Reading a nanobody interface with an SCP2 domain

The target is a bacterial SCP2 sterol-binding domain-containing protein: MDLTEVKQIIERLERDFNPEVAKDLDVVIQYHISGEDSGDYKIRIKDRTCKIDKGIHDSPNVTISMADKTWLGLFNNTVNPMLAFTTKKIKVKGDFSLAMNIQKIFTP

The starting binder is a nanobody (VHH): QVQLVESGGGSVQPGGSLRLSCVVSGYTGNLIYKGWFRQVPGKGLEWVSGIWVRSGSTYYADSVKGRFTISQDNAKNTVYLQMNSLKPEDTAMYYCAAAFRDRRTDEYTAYWGKGTQVTVSS

Folding the sequences together gives this model.
């Protein structure tokens, strides 16, 4: 079932968070989302827990920027993450390795 | 300037093998990722495989897992794609791409080669 709104992405991330994969993580992932359904989201991962809030963190470990349609496409499997990155639809600043492992962290 | 040059494409029969190479020149000290992409006629660009330069960790699209092997020779700034058990649906222009870290901004960006053609047909 395809997602159509960013709030559904947030719900999916909360649902699919894998505490065992994240057991050693103490990080903040910052998302800057542009487009019609724009917003800034910060994901705090620590002690096998995940908290997702709107807003901008002062010192995130990684910052990931993309259009809302790109983020939706990642979850709907219509956008490949490495293709989107190499064509500049996804911008990454900071811990690139953490960005590449996000899919593993949020996998049921 | 960073340049990526692919080679090793050609024509083979189904079940055959080819080995692609991509030489990365220019700013290789900040190179973090090398990958292969392809454009199948009538379809969009598709990610195929990637390798992390420092760790050597490899990743594959489901459509090629078990048949293709990515590898690298860091002394030569080269990435390889060994393609075995080739199928007609593997016919595509194959591109390599490399990702670099800008040490001043801590931002990552990528560069692309011009591609090498692979054709699988009887």
């Amino acid at each position: 079932m395809d997602l159509t709104e960013v709030k559904q992405i947030i719900e999916r991330l909360e649902r699919d968070f894998n505490p065992e994969v994240a057991k050693d993580l103490d990080v903040v992932i910052q998302y800057h989302i542009s487009g019609e359904d724009s917003g800034d989201y910060k994901i705090r991962i620590k002690d096998r827990t995940c908290k997702i809030d709107k807003g901008i963190h002062d010192s995130p470990n990684v910052t990931i920027s993309m259009a809302d349609k790109t983020w939706l496409g990642l979850f709907n499997n219509t956008v490949n993450p490495m293709l989107a990155f190499t064509t500049k639809k996804i911008k990454v600043k900071g811990d690139f390795s953490l960005a590449m492992n996000i899919q593993k962290i949020f996998t049921p | 300037q960073v340049q990526l040059v692919e080679s090793g494409g050609g024509s083979v029969q189904p079940g055959g093998s080819l080995r692609l190479s991509c030489v990365v020149s220019g700013y290789t000290g900040n190179l973090i990722y090398k990958g292969w992409f392809r454009q199948v006629p009538g379809k969009g660009l598709e990610w195929v495989s990637g390798i992390w330069v420092r760790s050597g960790s490899t990743y594959y699209a489901d459509s090629v897992k078990g048949r293709f092997t990515i590898s690298q020779d860091n002394a030569k700034n080269t990435v390889y794609l060994q393609m075995n058990s080739l199928k007609p649906e593997d016919t595509a222009m194959y591109y390599c791409a490399a990702a670099f870290r800008d040490r001043r901004t801590d931002e990552y960006t990528a560069y692309w080669g011009k591609g090498t053609q692979v054709t699988v047909s009887s």

The site on the target combines a largely hydrophobic helical surface (Met82, Leu83, Phe85, Thr86, Phe96, Met100) with a strand and loop running from Val92 to Asp95. The binder's framework residues Phe37, Leu45, Trp47 and Trp112 cover the Met82 to Thr86 stretch, CDR1 and CDR2 approach Phe96, and CDR3 lies along the strand. Numbering runs sequentially along each chain, without an antibody scheme.

All structures and binding effects here are computed, and none has been measured. Each variant carries a change in the binder and is compared with the template, meaning the best design up to that point.

Q: Does p.Asp106Tyr make the binder–target association less stable?

A: Yes, association is predicted to become less stable. In the template, CDR3 residue Asp106 rests against target Gly94, and their backbones share a hydrogen bond. With tyrosine, the model finds no reliable binding position. A backbone bond does not itself require aspartate, so the bulky ring or the lost charge may be responsible.

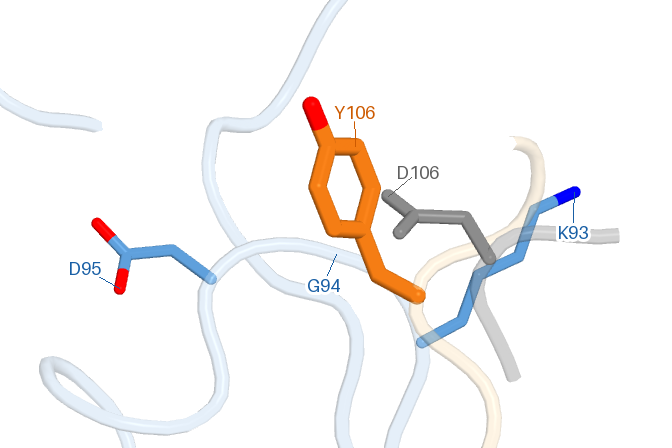
The p.Asp106Tyr variant is overlaid on the template's pose near target Lys93, Gly94 and Asp95, with the old side chain gray, the new one orange and target residues blue. In every panel, a dashed line is a polar contact in that particular model; the description keeps to bonds found in a majority of the models.

Q: Can you tell whether p.Ala110Asp damages the interface?

A: Yes, predicted binding suffers. Ala110 in CDR3 sits against target Thr86, whereas the aspartate variant cannot be placed with confidence. A carboxylate is costly to strip of water, which probably makes it a poor fit here.

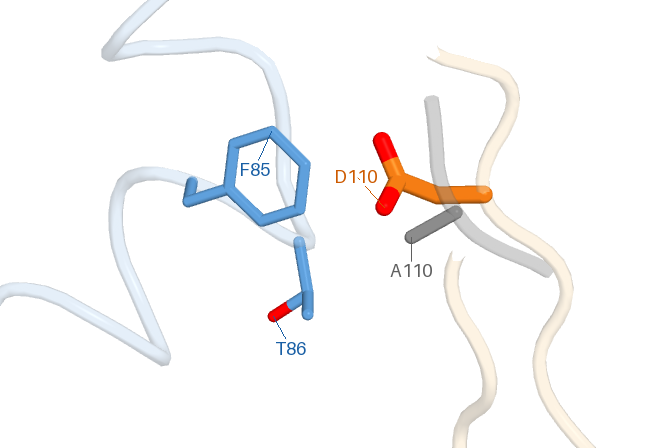
The p.Ala110Asp variant is overlaid on the template's pose beside target Phe85 and Thr86.

Q: In deciding which designs to keep, should we expect p.Tyr33Val to bind worse than the template?

A: Yes, it is expected to bind worse. Tyr33 in CDR1 leans on target Met82, and with valine the complex has no dependable arrangement. Valine is hydrophobic but may be too short to do the ring's job.

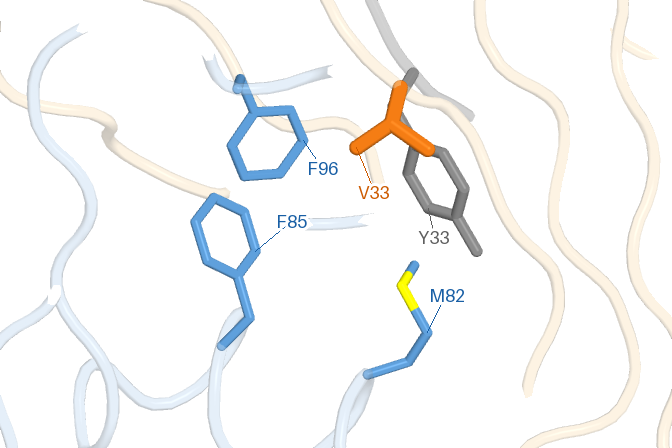
Here p.Tyr33Val is shown with target Met82, Phe85 and Phe96.

Q: What is the verdict on p.Trp52Leu?

A: It is predicted to be beneficial, and becomes the template. Trp52 in CDR2 touches target Phe96 and Met100, while leucine touches Phe96 and Ser97. Binder Tyr33 now reaches target Phe96, binder Tyr59 reaches Met100, and binder Asp106 meets Lys93, although binder Trp47 loses Asn80. A smaller hydrophobic side chain plausibly lets its neighbors settle onto the helix.

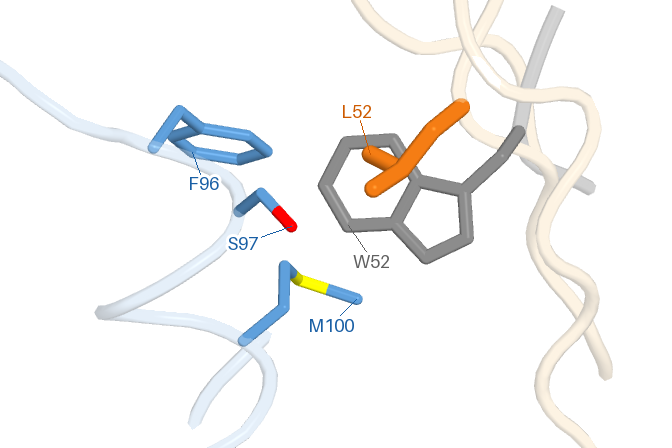
This view shows p.Trp52Leu against target Phe96, Ser97 and Met100.

Q: Where does p.Ala110Asp land relative to this new template?

A: It lands far below it in predicted binding. Alanine's contact with target Thr86 gives way to an aspartate that only grazes Phe85, Thr86 and Lys88. The nearby lysine offers no salt bridge, so the charge seems to go uncompensated.

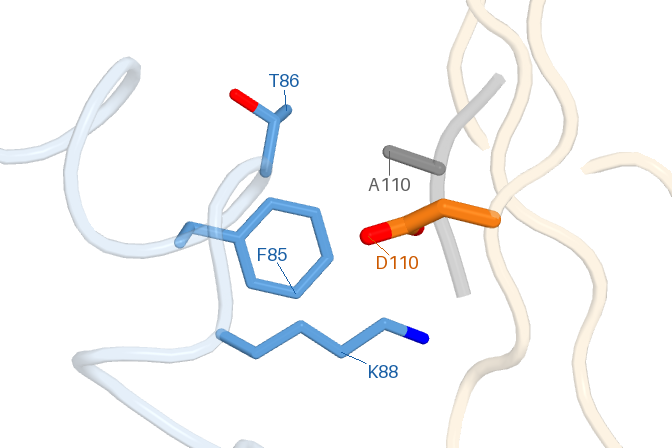
Target Phe85, Thr86 and Lys88 are drawn around p.Ala110Asp.

Q: Would swapping the template for p.Tyr33Phe improve our hit?

A: No, it is a predicted setback. Phenylalanine keeps tyrosine's contacts with target Met82 and Phe96 and adds Met100, so the contacts do not explain the result. The missing hydroxyl may matter, although no target partner for it is evident.

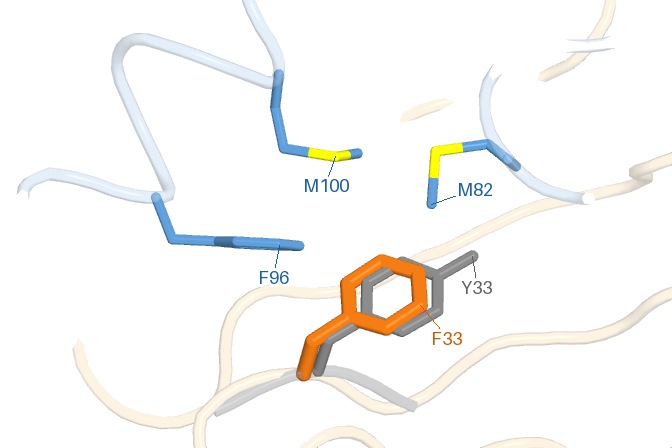
Here p.Tyr33Phe appears with target Met82, Phe96 and Met100.

Q: With Leu52 in the binder, does p.Asp106Tyr make association less stable?

A: Yes, the modelled association is again less stable. Both aspartate and tyrosine lie against target Lys93, so no lost contact accounts for it. A negative charge may simply suit the neighborhood of a lysine better than a large neutral ring does.

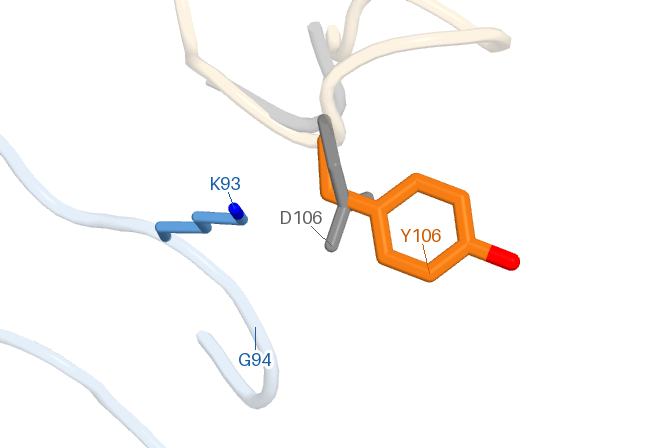
This view shows p.Asp106Tyr near target Lys93 and Gly94.

Q: Can you tell whether p.Leu52Pro damages the interface?

A: Yes, predicted binding suffers badly. Leucine's contacts with target Phe96 and Ser97 disappear, leaving proline against Met100, and binder Tyr108 stops packing against target Gly94. Proline has little reach and restricts the backbone, so it may also distort CDR2.

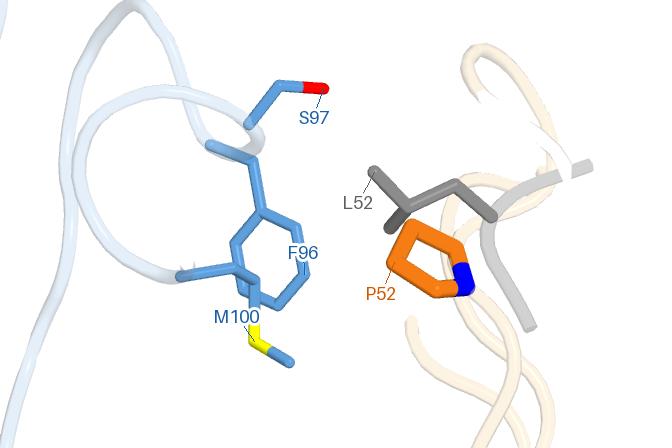
Target Phe96, Ser97 and Met100 are drawn with p.Leu52Pro.

Q: Should p.Ala110Leu bind the target worse than the template?

A: Yes, it is expected to bind worse. Leucine meets target Thr86 just as alanine does, but binder Tyr108 no longer rests on target Gly94. Since both a charged and a nonpolar replacement fare worse, space at binder position 110 is probably limited.

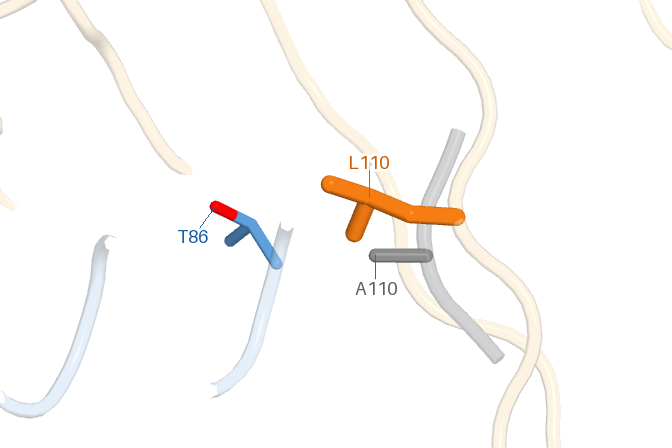
Here p.Ala110Leu is shown beside target Thr86.

Q: What is the verdict on p.Ile32Val?

A: It is predicted to be beneficial, and joins Leu52 in the template. Ile32 in CDR1 touches target Phe96, whereas the shorter valine has no consistent target contact. Binder Tyr108 also loses its packing against target Gly94. These losses do not explain the gain, though trimming a carbon might ease crowding.

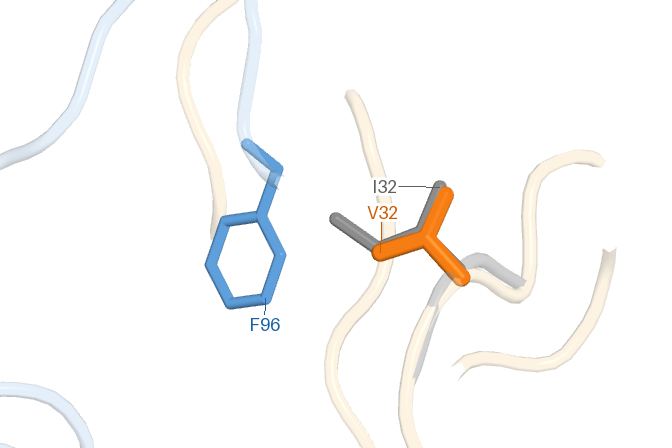
This view shows p.Ile32Val and target Phe96.

Q: Where does p.Glu107Gln land relative to the template?

A: The prediction puts it below the template. Glu107 in CDR3 forms a salt bridge with target Lys91 and lies against Lys93. Glutamine keeps the Lys93 contact but cannot form the bridge. The two side chains are similar in shape, which points to the charge as the useful feature.

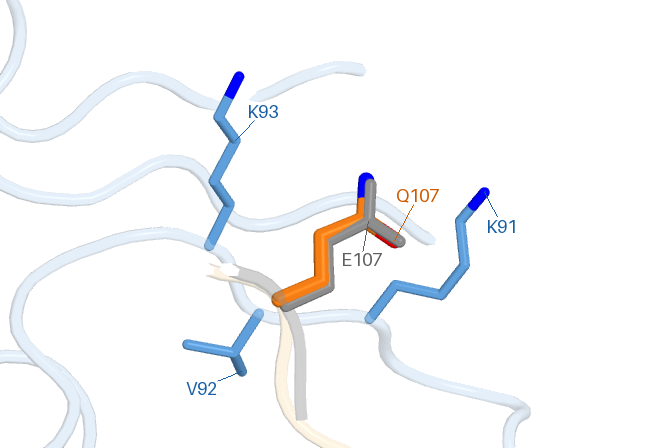
Target Lys91, Val92 and Lys93 are drawn with p.Glu107Gln.

Q: Would swapping the template for p.Tyr108Asn improve our hit?

A: Yes, it is a large predicted improvement, and becomes the template. Tyr108 in CDR3 contacts target Phe85, Val92 and Phe96 and hydrogen-bonds to the Gly94 backbone. Asparagine preserves all of this, while adding side-chain and backbone hydrogen bonds to the backbone of Val92.

Elsewhere, binder Val32 reaches target Phe96, binder Leu52 reaches Met100, and binder Arg101 bonds to the Gly94 backbone, though binder Glu107 comes away from Lys93. An amide can both donate and accept hydrogen bonds, which suits an exposed strand edge, and its small size probably lets the loops close in.

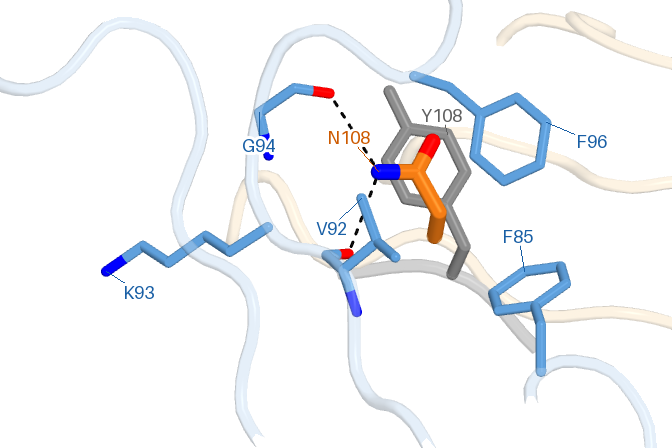
Here p.Tyr108Asn appears among target Phe85, Val92, Lys93, Gly94 and Phe96.

Q: Does p.Tyr59Arg make the binder–target association less stable?

A: Yes, stability is predicted to fall. Tyr59, on the CDR2 side, lies on target Met100 and hydrogen-bonds to target Asn101. Arginine instead bonds to the Met100 backbone and brings positive charge close to target Lys104, while binder Tyr33 loses Met100. Repulsion and poorer cover of the methionine probably outweigh the new bond.

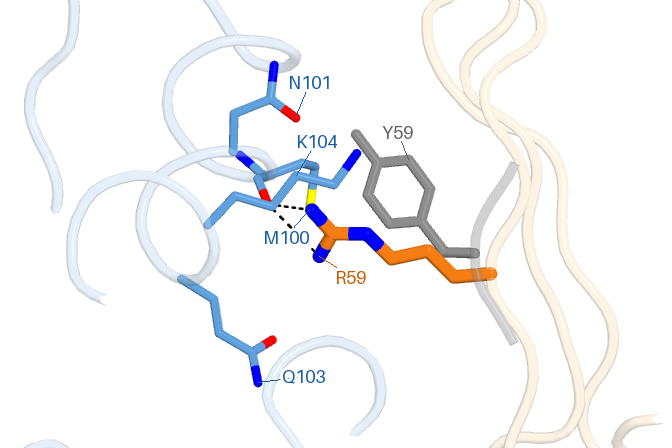
This view shows p.Tyr59Arg with target Met100, Asn101, Gln103 and Lys104.

Q: Can you tell whether p.Leu52Arg damages the interface?

A: Yes, predicted binding suffers greatly. Leucine covers target Phe96, Ser97 and Met100, but arginine keeps only Ser97 and forms a salt bridge with Asp95. The binder shifts: its Val32 leaves target Phe96, and its Tyr33 and Phe37 leave Met82. Binder Tyr33 picks up target Ser97, and binder Leu45 picks up Pro81 and Met82. The salt bridge appears to be a poor trade for the original hydrophobic fit.

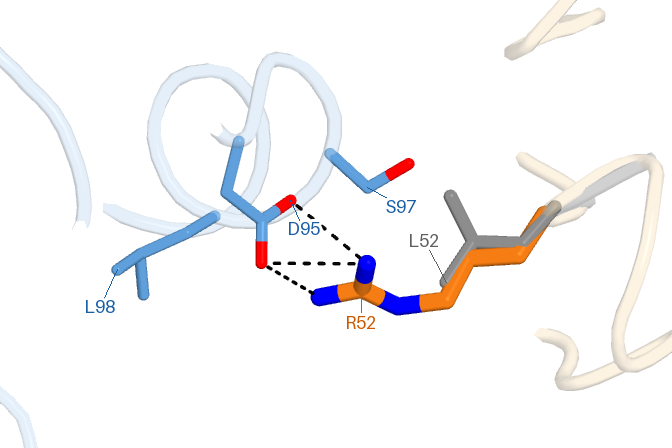
For p.Leu52Arg, the template is overlaid on the variant's pose near target Asp95, Ser97 and Leu98.

Q: Should p.Tyr33Gln bind the target worse than the template?

A: Yes, it is expected to bind far worse. Binder Tyr33 now spans target Met82, Phe96 and Met100, and with glutamine no convincing complex emerges. A flexible polar side chain is probably a poor substitute for a broad ring on this greasy surface.

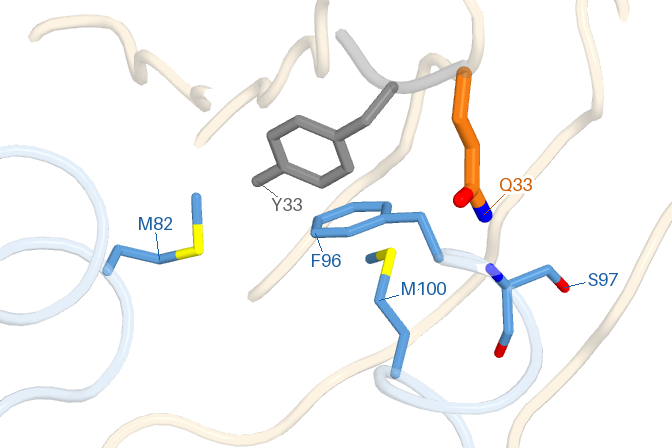
Target Met82, Phe96, Ser97 and Met100 are drawn around p.Tyr33Gln.

Q: What is the verdict on p.Thr109Asn?

A: It is predicted to be about neutral, and the template stays. Threonine and asparagine at this CDR3 position both merely brush target Phe85, so the exchange probably has little to disturb.

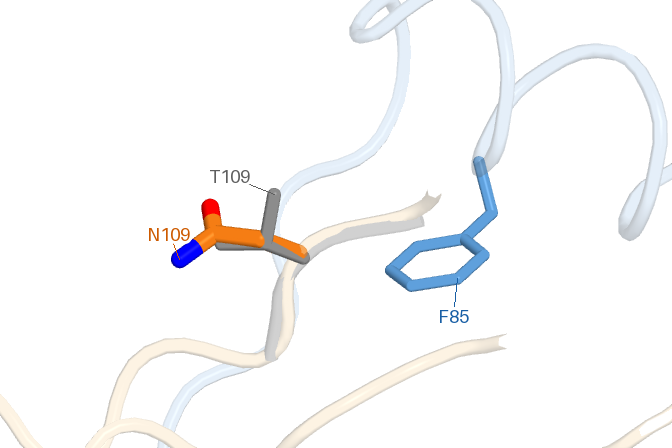
Here p.Thr109Asn is shown near target Phe85.

Q: Where does p.Leu52Tyr land relative to the template?

A: It lands far below it in predicted binding. Leucine fits against target Phe96, Ser97 and Met100, whereas the tyrosine variant has no trustworthy placement. A rigid ring with a polar tip may fit this spot poorly. Size alone is an incomplete explanation, since tryptophan is accommodated in the starting design.

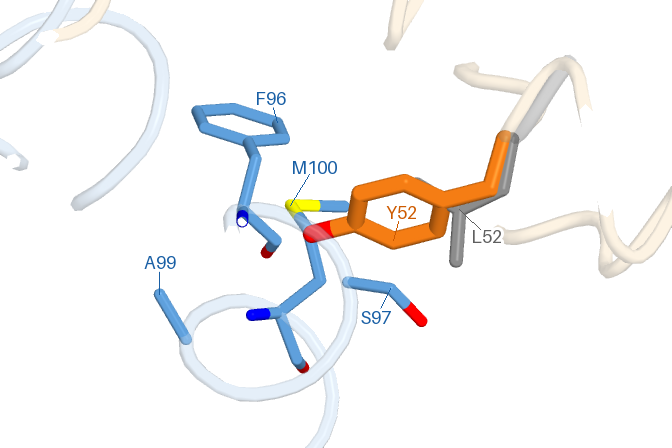
The p.Leu52Tyr variant is overlaid on the template's pose beside target Phe96, Ser97, Ala99 and Met100.

The best design overall is p.Ile32Val/p.Trp52Leu/p.Tyr108Asn. It is predicted to bind far better than the starting nanobody, and its interface is modelled with confidence.

Its sequence is: QVQLVESGGGSVQPGGSLRLSCVVSGYTGNLVYKGWFRQVPGKGLEWVSGILVRSGSTYYADSVKGRFTISQDNAKNTVYLQMNSLKPEDTAMYYCAAAFRDRRTDENTAYWGKGTQVTVSS

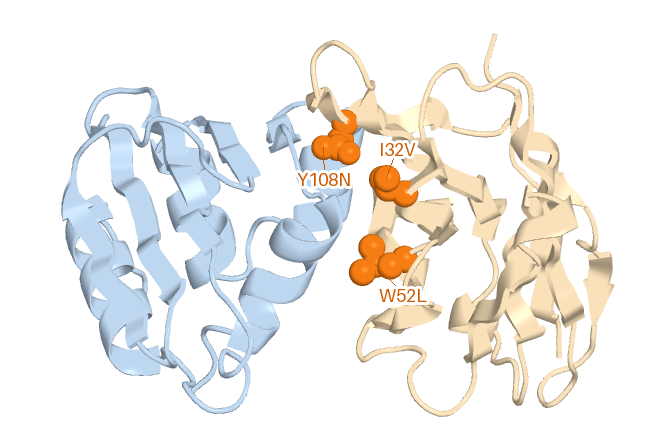
The whole final complex shows the target in pale blue and the binder in pale orange, with side chains that differ from the start as orange spheres.

The predictions favor well-fitted hydrophobic cover of target Met82, Phe96 and Met100. On the binder, that means leucine at 52, valine over isoleucine at 32, and tyrosine at 33 and 59, the latter also bonding to target Asn101. Binder Phe37, Leu45, Trp47, Ala99 and Trp112 cover the Met82 to Thr86 stretch of the target, although their importance is untested.

Along the target's strand and loop, the predictions favor a compact hydrogen-bonding side chain, binder Asn108, against the backbone of Val92 and Gly94. They also favor keeping acidic residues at binder 106 and 107, near the target's lysines, and a small alanine at 110 against target Thr86. Binder 109 tolerates a similar polar residue.

The choices to avoid in the binder, by these predictions, are proline, arginine or tyrosine at 52, valine, glutamine or even phenylalanine at 33, bulk or negative charge at 110, tyrosine at 106, loss of the charge at 107, and positive charge at 59 beside target Lys104.